# A nanobody against a nucleotidyl transferase domain

The starting design is a nanobody modelled against a polymerase nucleotidyl transferase domain-containing protein from Betaproteobacteria.

Target sequence: MGTLDTLHSKRKEILDTAARHGARNVRVFGSVARGSDTDESDIDLLVEFEPDRSLYDLVGLQLDIESLLGRRADVVTEGSLSTYLRERVLAEAFPL

Starting nanobody: QVQLQESGGGLVQAGGSLRLSCAASAAVSSFSAVGWYRQAPGKERAAAAAADSDGNTLAADSVKGRFTISRDNAKNTVYLQMNSLKPEDTAVYYCAASESTVGGEMYWGQGTQVTVSS

Predicted complex (target, then binder):
Amino acid sequence: MGTLDTLHSKRKEILDTAARHGARNVRVFGSVARGSDTDESDIDLLVEFEPDRSLYDLVGLQLDIESLLGRRADVVTEGSLSTYLRERVLAEAFPL
Amino acid sequence: QVQLQESGGGLVQAGGSLRLSCAASAAVSSFSAVGWYRQAPGKERAAAAAADSDGNTLAADSVKGRFTISRDNAKNTVYLQMNSLKPEDTAVYYCAASESTVGGEMYWGQGTQVTVSS
């Protein structure tokens, strides 16, 4: 089963986990979004947090996603990306 | 603006301990959250531990029970106590902090090398 298929099969759990940390609008980017991923690729997620959430929630979400998927995950927000990287990420990202 | 500087890294034998320090140029009490990330050779930076302003803490499963994050507001310093170190813990360790929300400013240190020999 490919990485994107795995994400899709766990979609509800991923979105529920994000919601528990105050995150929504979960999108996939990076190698998985481009179709160039391997079994060892990180899972790259772009999210939006509620206004009162902090680095603690970001780390918590990242760790919970890693535990859920058994793979390294990178969770970012639009604000955490450089201007150049942000444009590239937004262009390739798609909703989970 | 806010600057973070890590120290306390070095070479240590497996089973040993280190305490990393992260000095902040602003009051640590003003951070809504602080954290430690690490980047192992050939890997991307990964979260290791975090603490919120209420003293709640998180740690990655791979370090849980061995690493403890803390902060000392009087010294404007964030700590990572690392016990029972393993070769797999070899990495550059980065301090991170945020003032309020993840949409606001996040600050990073330059990193300190930790090398755990078998």
């Amino acid at each position: 089963m490919g990485t994107l298929d795995t994400l899709h099969s766990k979609r509800k759990e991923i979105l529920d986990t994000a919601a528990r940390h105050g995150a929504r609008n979960v999108r996939v980017f990076g190698s998985v979004a481009r179709g160039s991923d391997t079994d060892e690729s990180d899972i790259d997620l772009l999210v939006e947090f509620e206004p009162d959430r902090s680095l603690y929630d970001l780390v918590g979400l990242q760790l919970d996603i890693e535990s859920l998927l058994g793979r390294r995950a990178d969770v970012v927000t639009e604000g955490s990306l450089s201007t150049y990287l942000r444009e590239r990420v937004l262009a390739e990202a798609f909703p989970l | 603006q806010v600057q973070l500087q890590e120290s306390g890294g070095g070479l240590v034998q497996a089973g040993g301990s280190l305490r990393l320090s992260c000095a902040a140029s602003a009051a640590v009490s003003s951070f809504s959250a602080v954290g430690w990330y690490r980047q192992a050779p050939g890997k991307e930076r990964a979260a290791a531990a975090a603490a919120d302003s209420d003293g709640n803490t998180l740690a990655a499963d791979s370090v849980k029970g061995r690493f403890t994050i803390s902060r000392d507001n009087a010294k404007n310093t964030v700590y990572l106590q690392m016990n029972s170190l393993k070769p797999e813990d070899t990495a550059v360790y980065y301090c991170a902090a945020s003032e309020s929300t993840v949409g606001g400013e996040m600050y990073w240190g330059q990193g300190t090398q930790v090398t755990v020999s078998s």

Numbering is sequential along each chain and follows no antibody scheme. Structures and binding changes alike are computed, not measured.

The nanobody sits against a target helix bearing L55, Y56 and V59, which it covers with CDR1 residue A33, framework residues Y37 and A47, and CDR2 residues A50, D52, N56 and L58. CDR3 follows the preceding target loop, from F49 to S54, while the binder's R45 and A46 meet target R72. Each step mutates the baseline, the best design so far.

## 1. A50Y and V102A

The binder's A50 lies against target Y56 and V59, while V102 contacts target F49 and S54 and shares a backbone hydrogen bond with target R53. For binding to the target, A50Y with V102A is predicted to be very harmful. No reliable pose emerges. Tyrosine may crowd the helix, or alanine may leave the loop poorly supported.

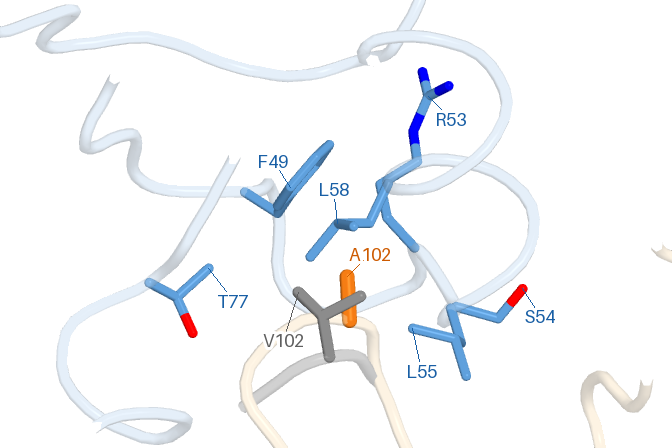
V102A near target F49, R53 and S54, with the old side chain gray, the new one orange and target residues blue. Throughout, dashed lines are the polar contacts of just the one model drawn; the description keeps to bonds found in a majority of the models.

## 2. A50I, L58I and A96S

The binder's A50 and L58 both rest on target Y56 and V59; A96 grazes target L55. What A50I, L58I and A96S produce is weaker predicted binding. I50 keeps its partners and I58 shifts toward target G60 and L63, but the binder's Y37 and A47 lose target V59. Extra bulk at 50 may displace the framework, a cost that a new salt bridge from binder E44 to target R72 does not offset.

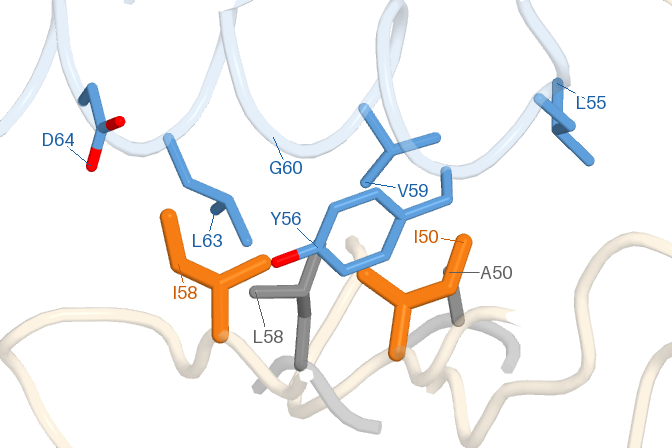
L58I and A50I beside target Y56, V59, G60 and L63.

## 3. A97S and S100F

In CDR3, A97 only brushes target L55, and S100 target R53 and S54. In terms of predicted binding, A97S and S100F leave the design on par with the baseline, which stays. Both new residues remain marginal to the interface, so the aromatic ring probably finds little surface to bury.

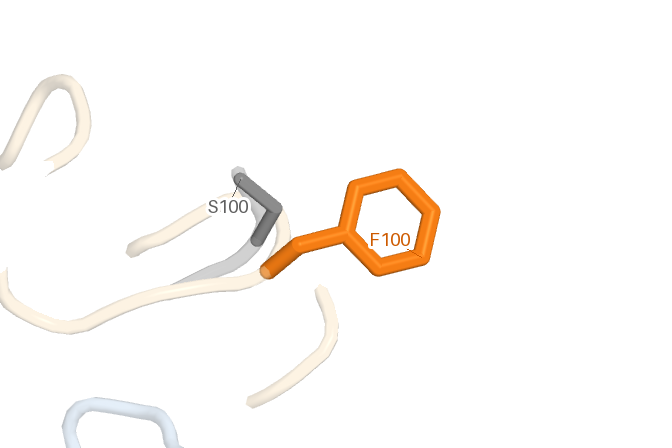
S100F, with no target residue close enough to be drawn.

## 4. S98D and G103N

The binder's S98 hydrogen-bonds to the backbone of target L55, while G103 has no lasting contact. Applied to the baseline, S98D with G103N favors binding in the prediction, and both are carried forward.

D98 keeps the hydrogen bond and adds packing against target S54 and L55. N103 lies against target F49 and hydrogen-bonds to its backbone, while its own backbone bonds to target T77 and G79. Binder V102 also gains contacts with target R53 and T77. Aspartate suits the exposed backbone amides at the start of a helix, and asparagine can bond with an open loop, so either may contribute.

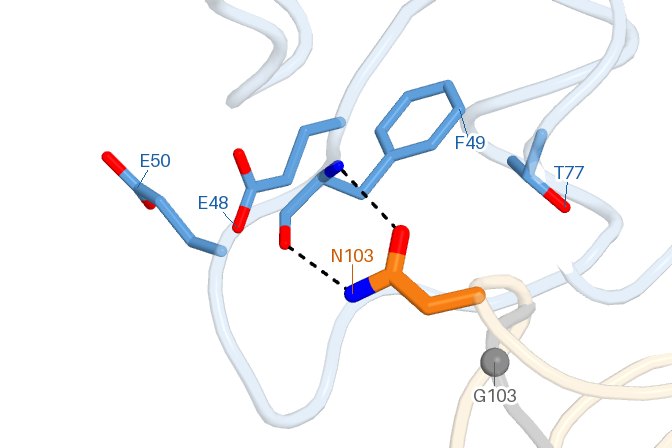
G103N among target E48, F49, E50 and T77.

## 5. G35R and L58N

The binder's G35 skims target L55, and its L58 now leans on target Y56. As for G35R with L58N, the binder is expected to end up binding far worse. It finds no dependable pose. Arginine may not fit beside the target's leucine, and asparagine removes nonpolar surface from the helix contact.

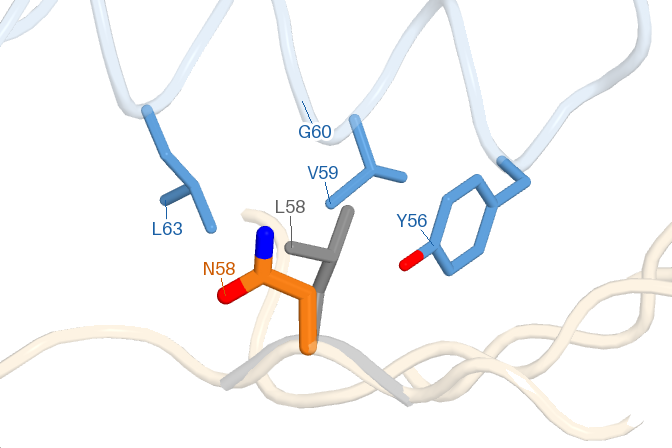
L58N, overlaid on the baseline pose, near target Y56, V59 and L63.

## 6. L58W, A59D and G104P

Binder L58 contacts target Y56, A59 just reaches target L63, and G104 grazes target T77, G79 and S80. The combination of L58W, A59D and G104P is predicted to harm binding severely. The pose becomes uncertain. A large ring, a charge near a leucine and a stiffened CDR3 are all plausible causes.

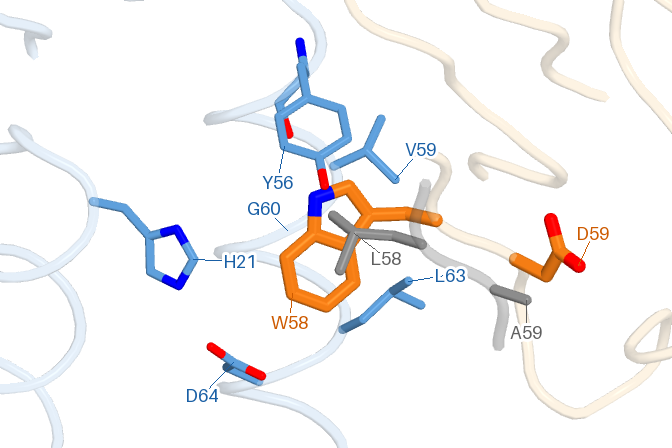
L58W and A59D near target Y56, V59, G60 and L63.

## 7. S32T, L58F and D98L

Binder S32 brushes target S54, L58 meets target Y56, and D98 bonds to the target's L55 backbone. S32T, L58F and D98L produce much weaker predicted binding. No convincing pose results. Leucine cannot make aspartate's side-chain hydrogen bond, and phenylalanine may be too broad for position 58.

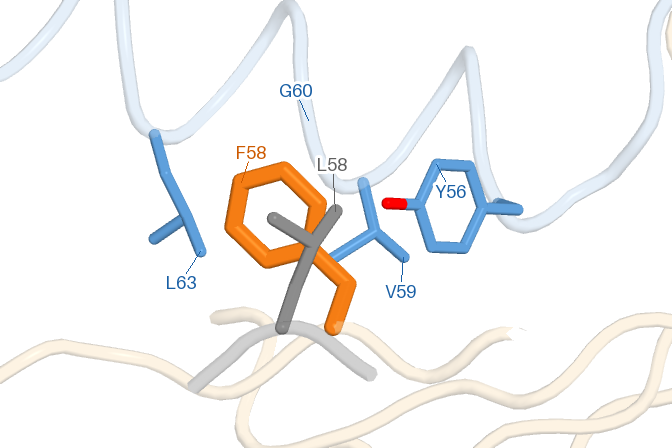
L58F beside target Y56, V59, G60 and L63.

## 8. A33L, V102I and G104Q

Binder A33 rests on target L55 and Y56, and G104 lies lightly by target T77, G79 and S80. V102 nestles among target F49, R53, S54, L55 and L58, with backbone bonds to R53 and T77. A33L, V102I and G104Q presumably make the binder far inferior to the baseline.

L33 reaches target V59, but the binder's Y37 and A47 lose their hold on the helix. I102 contacts only target P51 and R53, without the backbone bonds, and Q104 grazes target L55. The larger side chains seem to push the binder out of its seat.

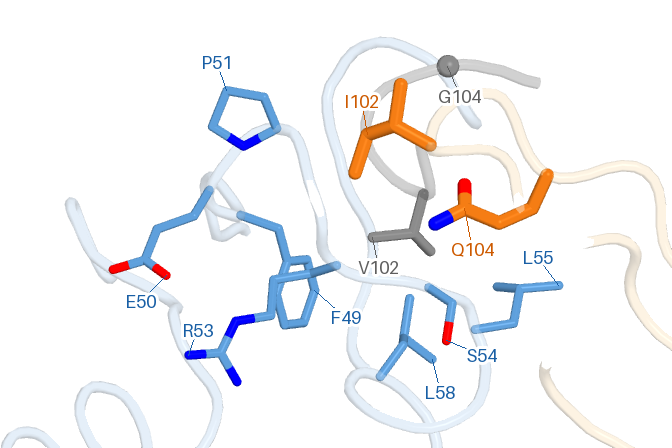
V102I and G104Q near target F49, P51, R53 and L55.

## 9. T101I and M106I

Binder T101 skims target R53, while M106 lies on target L55 and L58. Applied to the baseline, T101I with M106I is binding-neutral in the prediction and is not kept. I101 settles against target R53 and S54, and I106 retains target L55. However, binder V102 loses target F49 and R53, backbone bond included, so gains and losses may cancel.

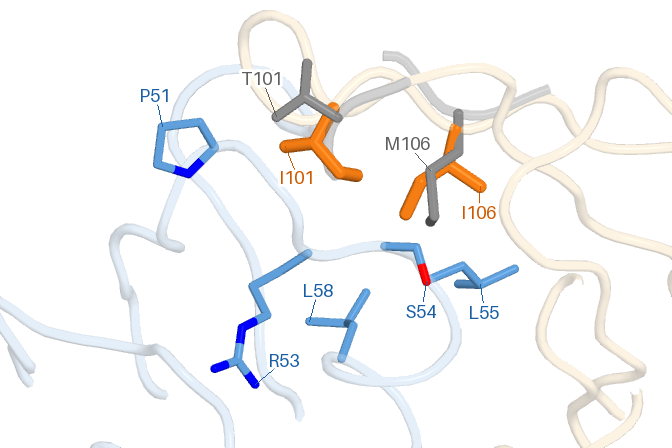
T101I and M106I near target R53, S54, L55 and L58.

## 10. A33M and V102Y

Binder A33 faces target L55 and Y56, and V102 sits between the target's loop and helix. With A33M and V102Y, the binder is expected to bind far worse. M33 keeps alanine's partners, but Y102 has no stable contact, and the binder's Y37 and A47 again leave the helix. Tyrosine probably cannot fit where valine does, and methionine may add crowding.

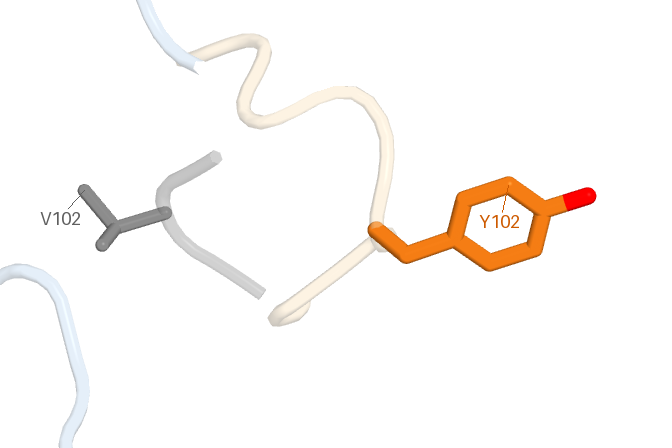
V102Y, with the old binder overlaid on the new pose and no target residue close enough to be drawn.

## 11. A50E and D98Y

Binder A50 touches target Y56 and V59; D98 contacts target S54 and L55. For binding to the target, A50E with D98Y is computed to be very harmful. The complex has no trustworthy pose. Glutamate would bring a charge against nonpolar surface, and tyrosine is probably too long to reproduce aspartate's hydrogen bond.

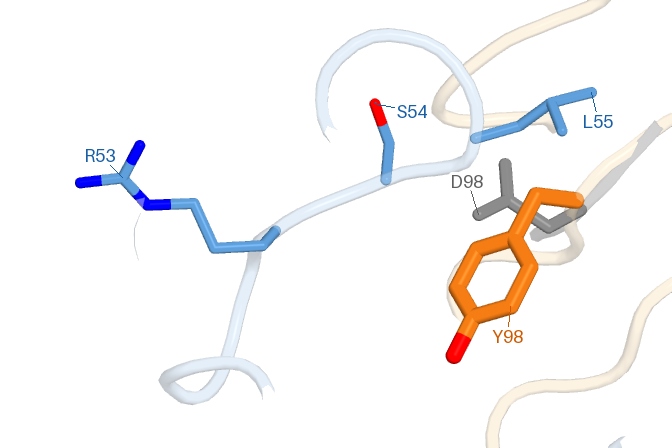
D98Y, overlaid on the baseline pose, near target R53, S54 and L55.

## 12. D98F and E105H

Binder D98 bonds to the target's L55 backbone, and E105 grazes target G79. What D98F and E105H produce is weaker modelled binding. F98 touches target L55 without the hydrogen bond, H105 stays peripheral, and binder N103 loses its backbone bond to target G79. Nonpolar packing at 98 appears a poor substitute for the polar contact.

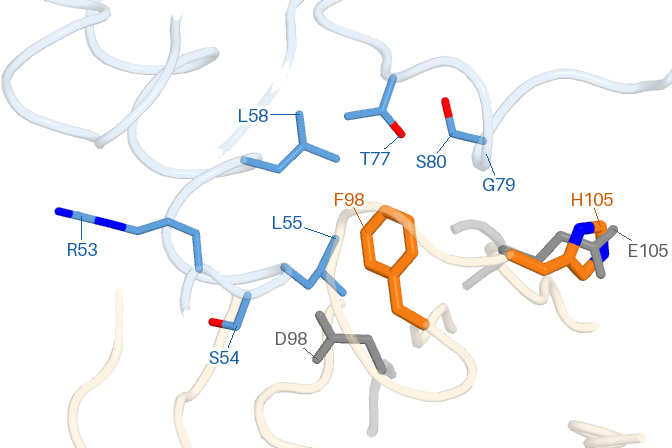
D98F and E105H with target S54, L55, G79 and S80.

## 13. T101G and M106I

Binder T101 lies at the edge of target R53, and M106 covers target L55 and L58. In terms of predicted binding, T101G and M106I make the design superior to the baseline, and both are carried forward.

G101 only brushes target R53 and S54, I106 keeps target L55, and the binder's backbone bonds to target T77 and G79 lapse, so the contacts do not explain the gain. Step 9 differs only at 101, however, which shows that glycine is preferred to isoleucine here. Its flexibility may help V102 stay bonded to target R53.

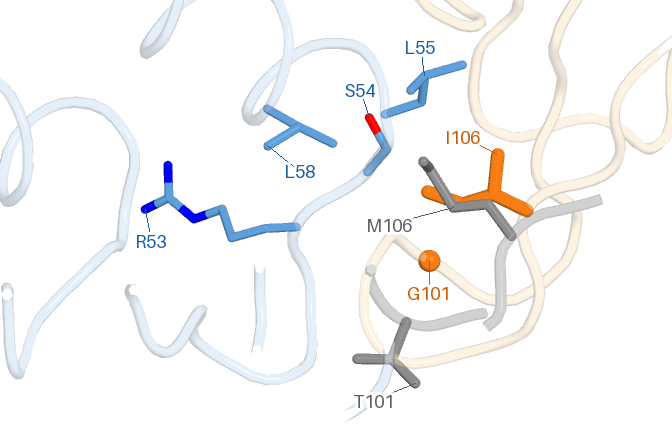
M106I and T101G near target R53, S54, L55 and L58.

## 14. A33L, D52M and V102Y

Binder A33 meets target L55 and Y56, D52 also meets target Y56, and V102 holds the target loop around R53. Together, A33L, D52M and V102Y strongly disfavor predicted binding. No firm pose is found. Bulk at 33 and 102 again seems the likely trouble, leaving the effect of D52M unknown.

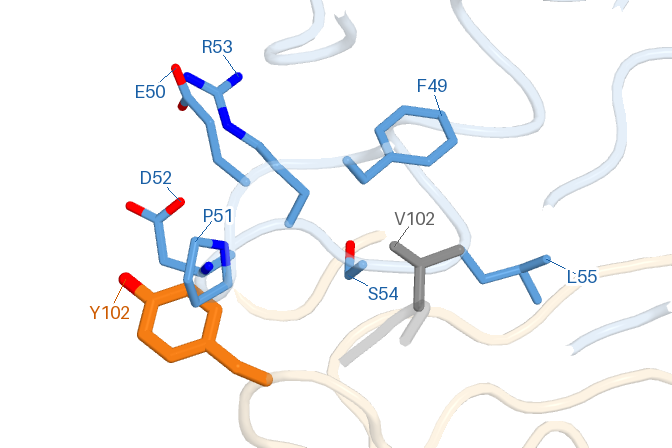
V102Y, overlaid on the baseline pose, near target F49, R53 and S54.

## 15. A33G, L58I and E99K

Binder A33 rests on target L55 and Y56, L58 on target Y56, and E99 has no persistent partner. As for A33G, L58I and E99K, the binder is predicted to end up binding better, and all three enter the baseline.

G33 merely skims target S54 and L55, I58 spans target Y56 and L63, and K99 remains free. The binder's V102 and N103 recover their backbone bonds to target T77 and G79. Removing a methyl at 33 may let CDR3 settle, though no mutation is isolated. L58I also appears in the weaker design of step 2, so it is no guarantee of a gain.

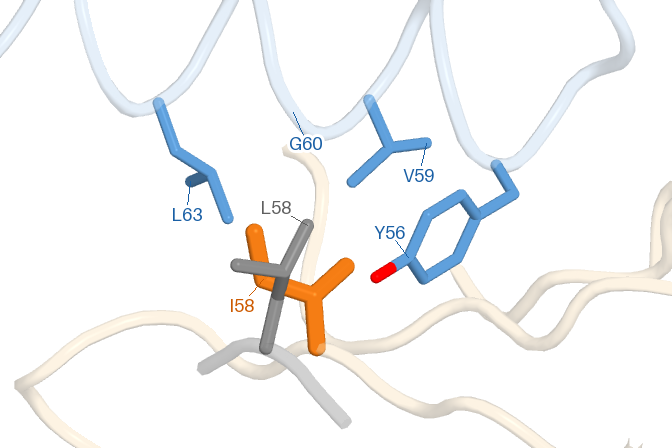
L58I beside target Y56, V59, G60 and L63.

## 16. G33Q, D98Y and I106Q

Binder G33 lies near target S54 and L55, D98 bonds to the target's L55 backbone, and I106 now contacts target S80. G33Q, D98Y and I106Q are predicted to be very harmful to binding. No reliable pose remains. Both 33 and 98 face the start of the helix, where space is probably too limited for these longer side chains.

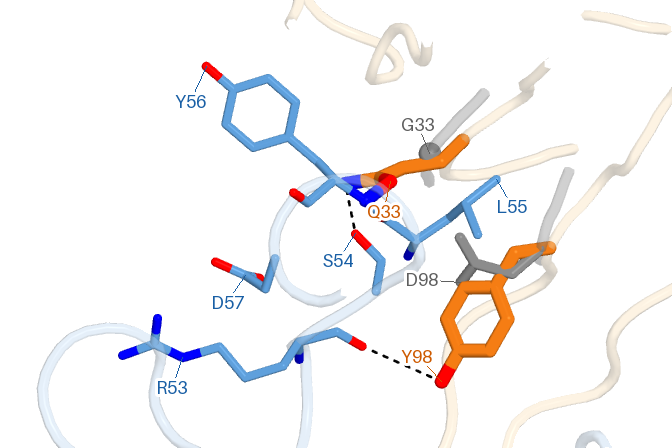
D98Y and G33Q near target S54, L55 and Y56.

## 17. D98N and S100N

Binder D98 touches target S54 and bonds to target L55, while S100 has no regular contact. What D98N and S100N produce is essentially unaltered predicted binding, and the baseline stands. N98 preserves both interactions and N100 stays free, suggesting that shape and hydrogen bonding matter more at 98 than charge.

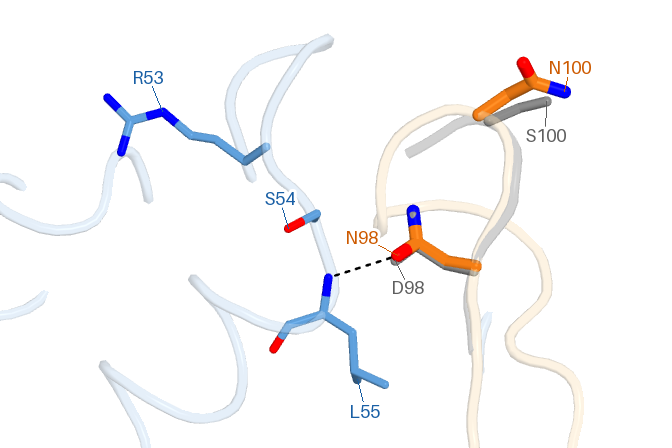
D98N and S100N near target R53, S54 and L55.

## 18. G33R, I58F and D98N

Binder G33 grazes target S54 and L55, I58 bridges target Y56 and L63, and D98 bonds to target L55. G33R, I58F and D98N presumably make the binder far inferior to the baseline. The pose is unresolved. Since D98N is tolerated in step 17, suspicion falls on the bulk added at 33 and 58.

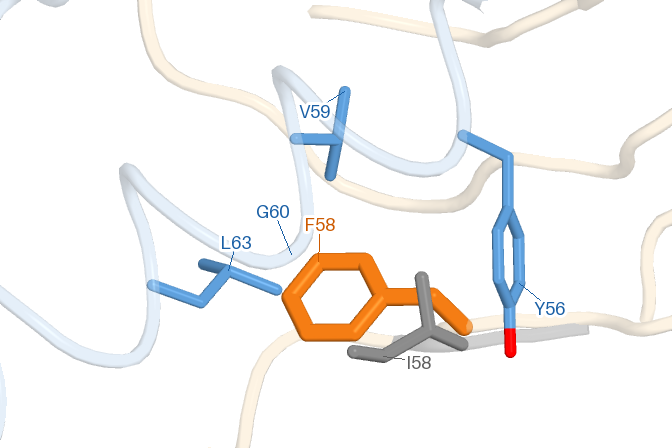
I58F, overlaid on the baseline pose, near target Y56, V59 and L63.

## 19. G33A and D98S

Binder G33 makes only glancing contact with target S54 and L55, while D98 packs against the first and bonds to the second. Applied to the baseline, G33A with D98S disfavors predicted binding. These reversions restore A33's contacts with target L55 and Y56, and S98 keeps the hydrogen bond, but packing of 98 on target S54 and of I106 on target S80 is lost. The original pair may seat CDR3 less well, despite added contact along the helix.

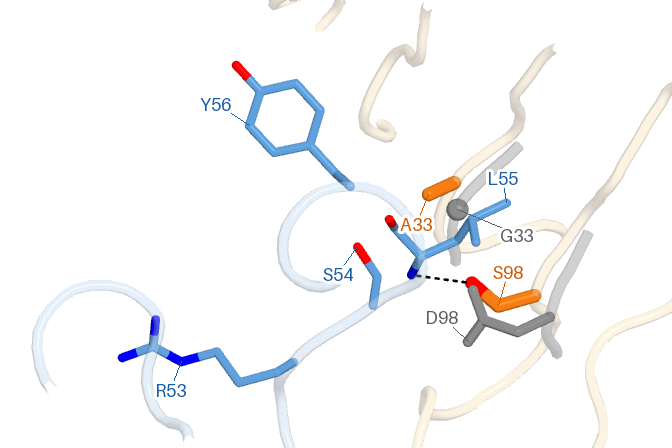
D98S and G33A near target S54, L55 and Y56.

## The final design and what the target asks for

The best design is that of step 15, carrying A33G, L58I, S98D, E99K, T101G, G103N and M106I. Its interface is modelled with confidence, and its predicted binding is far better than the start's.

Final nanobody: QVQLQESGGGLVQAGGSLRLSCAASAAVSSFSGVGWYRQAPGKERAAAAAADSDGNTIAADSVKGRFTISRDNAKNTVYLQMNSLKPEDTAVYYCAADKSGVNGEIYWGQGTQVTVSS

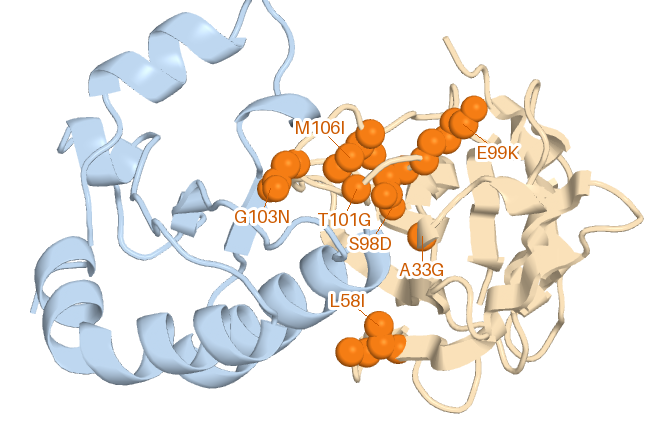
The final complex, with the target pale blue, the binder pale orange and side chains that differ from the start as orange spheres.

Along the target helix, the predictions favor a close, largely nonpolar fit. Binder Y37, A47 and A50 cover target V59, D52 and N56 meet target Y56, and an aliphatic residue at 58, here isoleucine, reaches target Y56 and L63. Binder position 33 does best in designs with glycine, and 50 with alanine.

In CDR3, the predictions favor aspartate or asparagine at 98 to bond with the target's L55 backbone, glycine at 101, valine at 102 to fit between the target's loop and helix, and asparagine at 103 to engage target F49 and G79. Binder position 100, at the margin, tolerates change.

The choices to avoid are large side chains at binder positions 33 and 50, aromatic or polar ones at 58, bulky hydrophobic ones at 98, and the tested replacements for V102. Because these mutations all come in combination, the recurring patterns are firmer guides than any single attribution.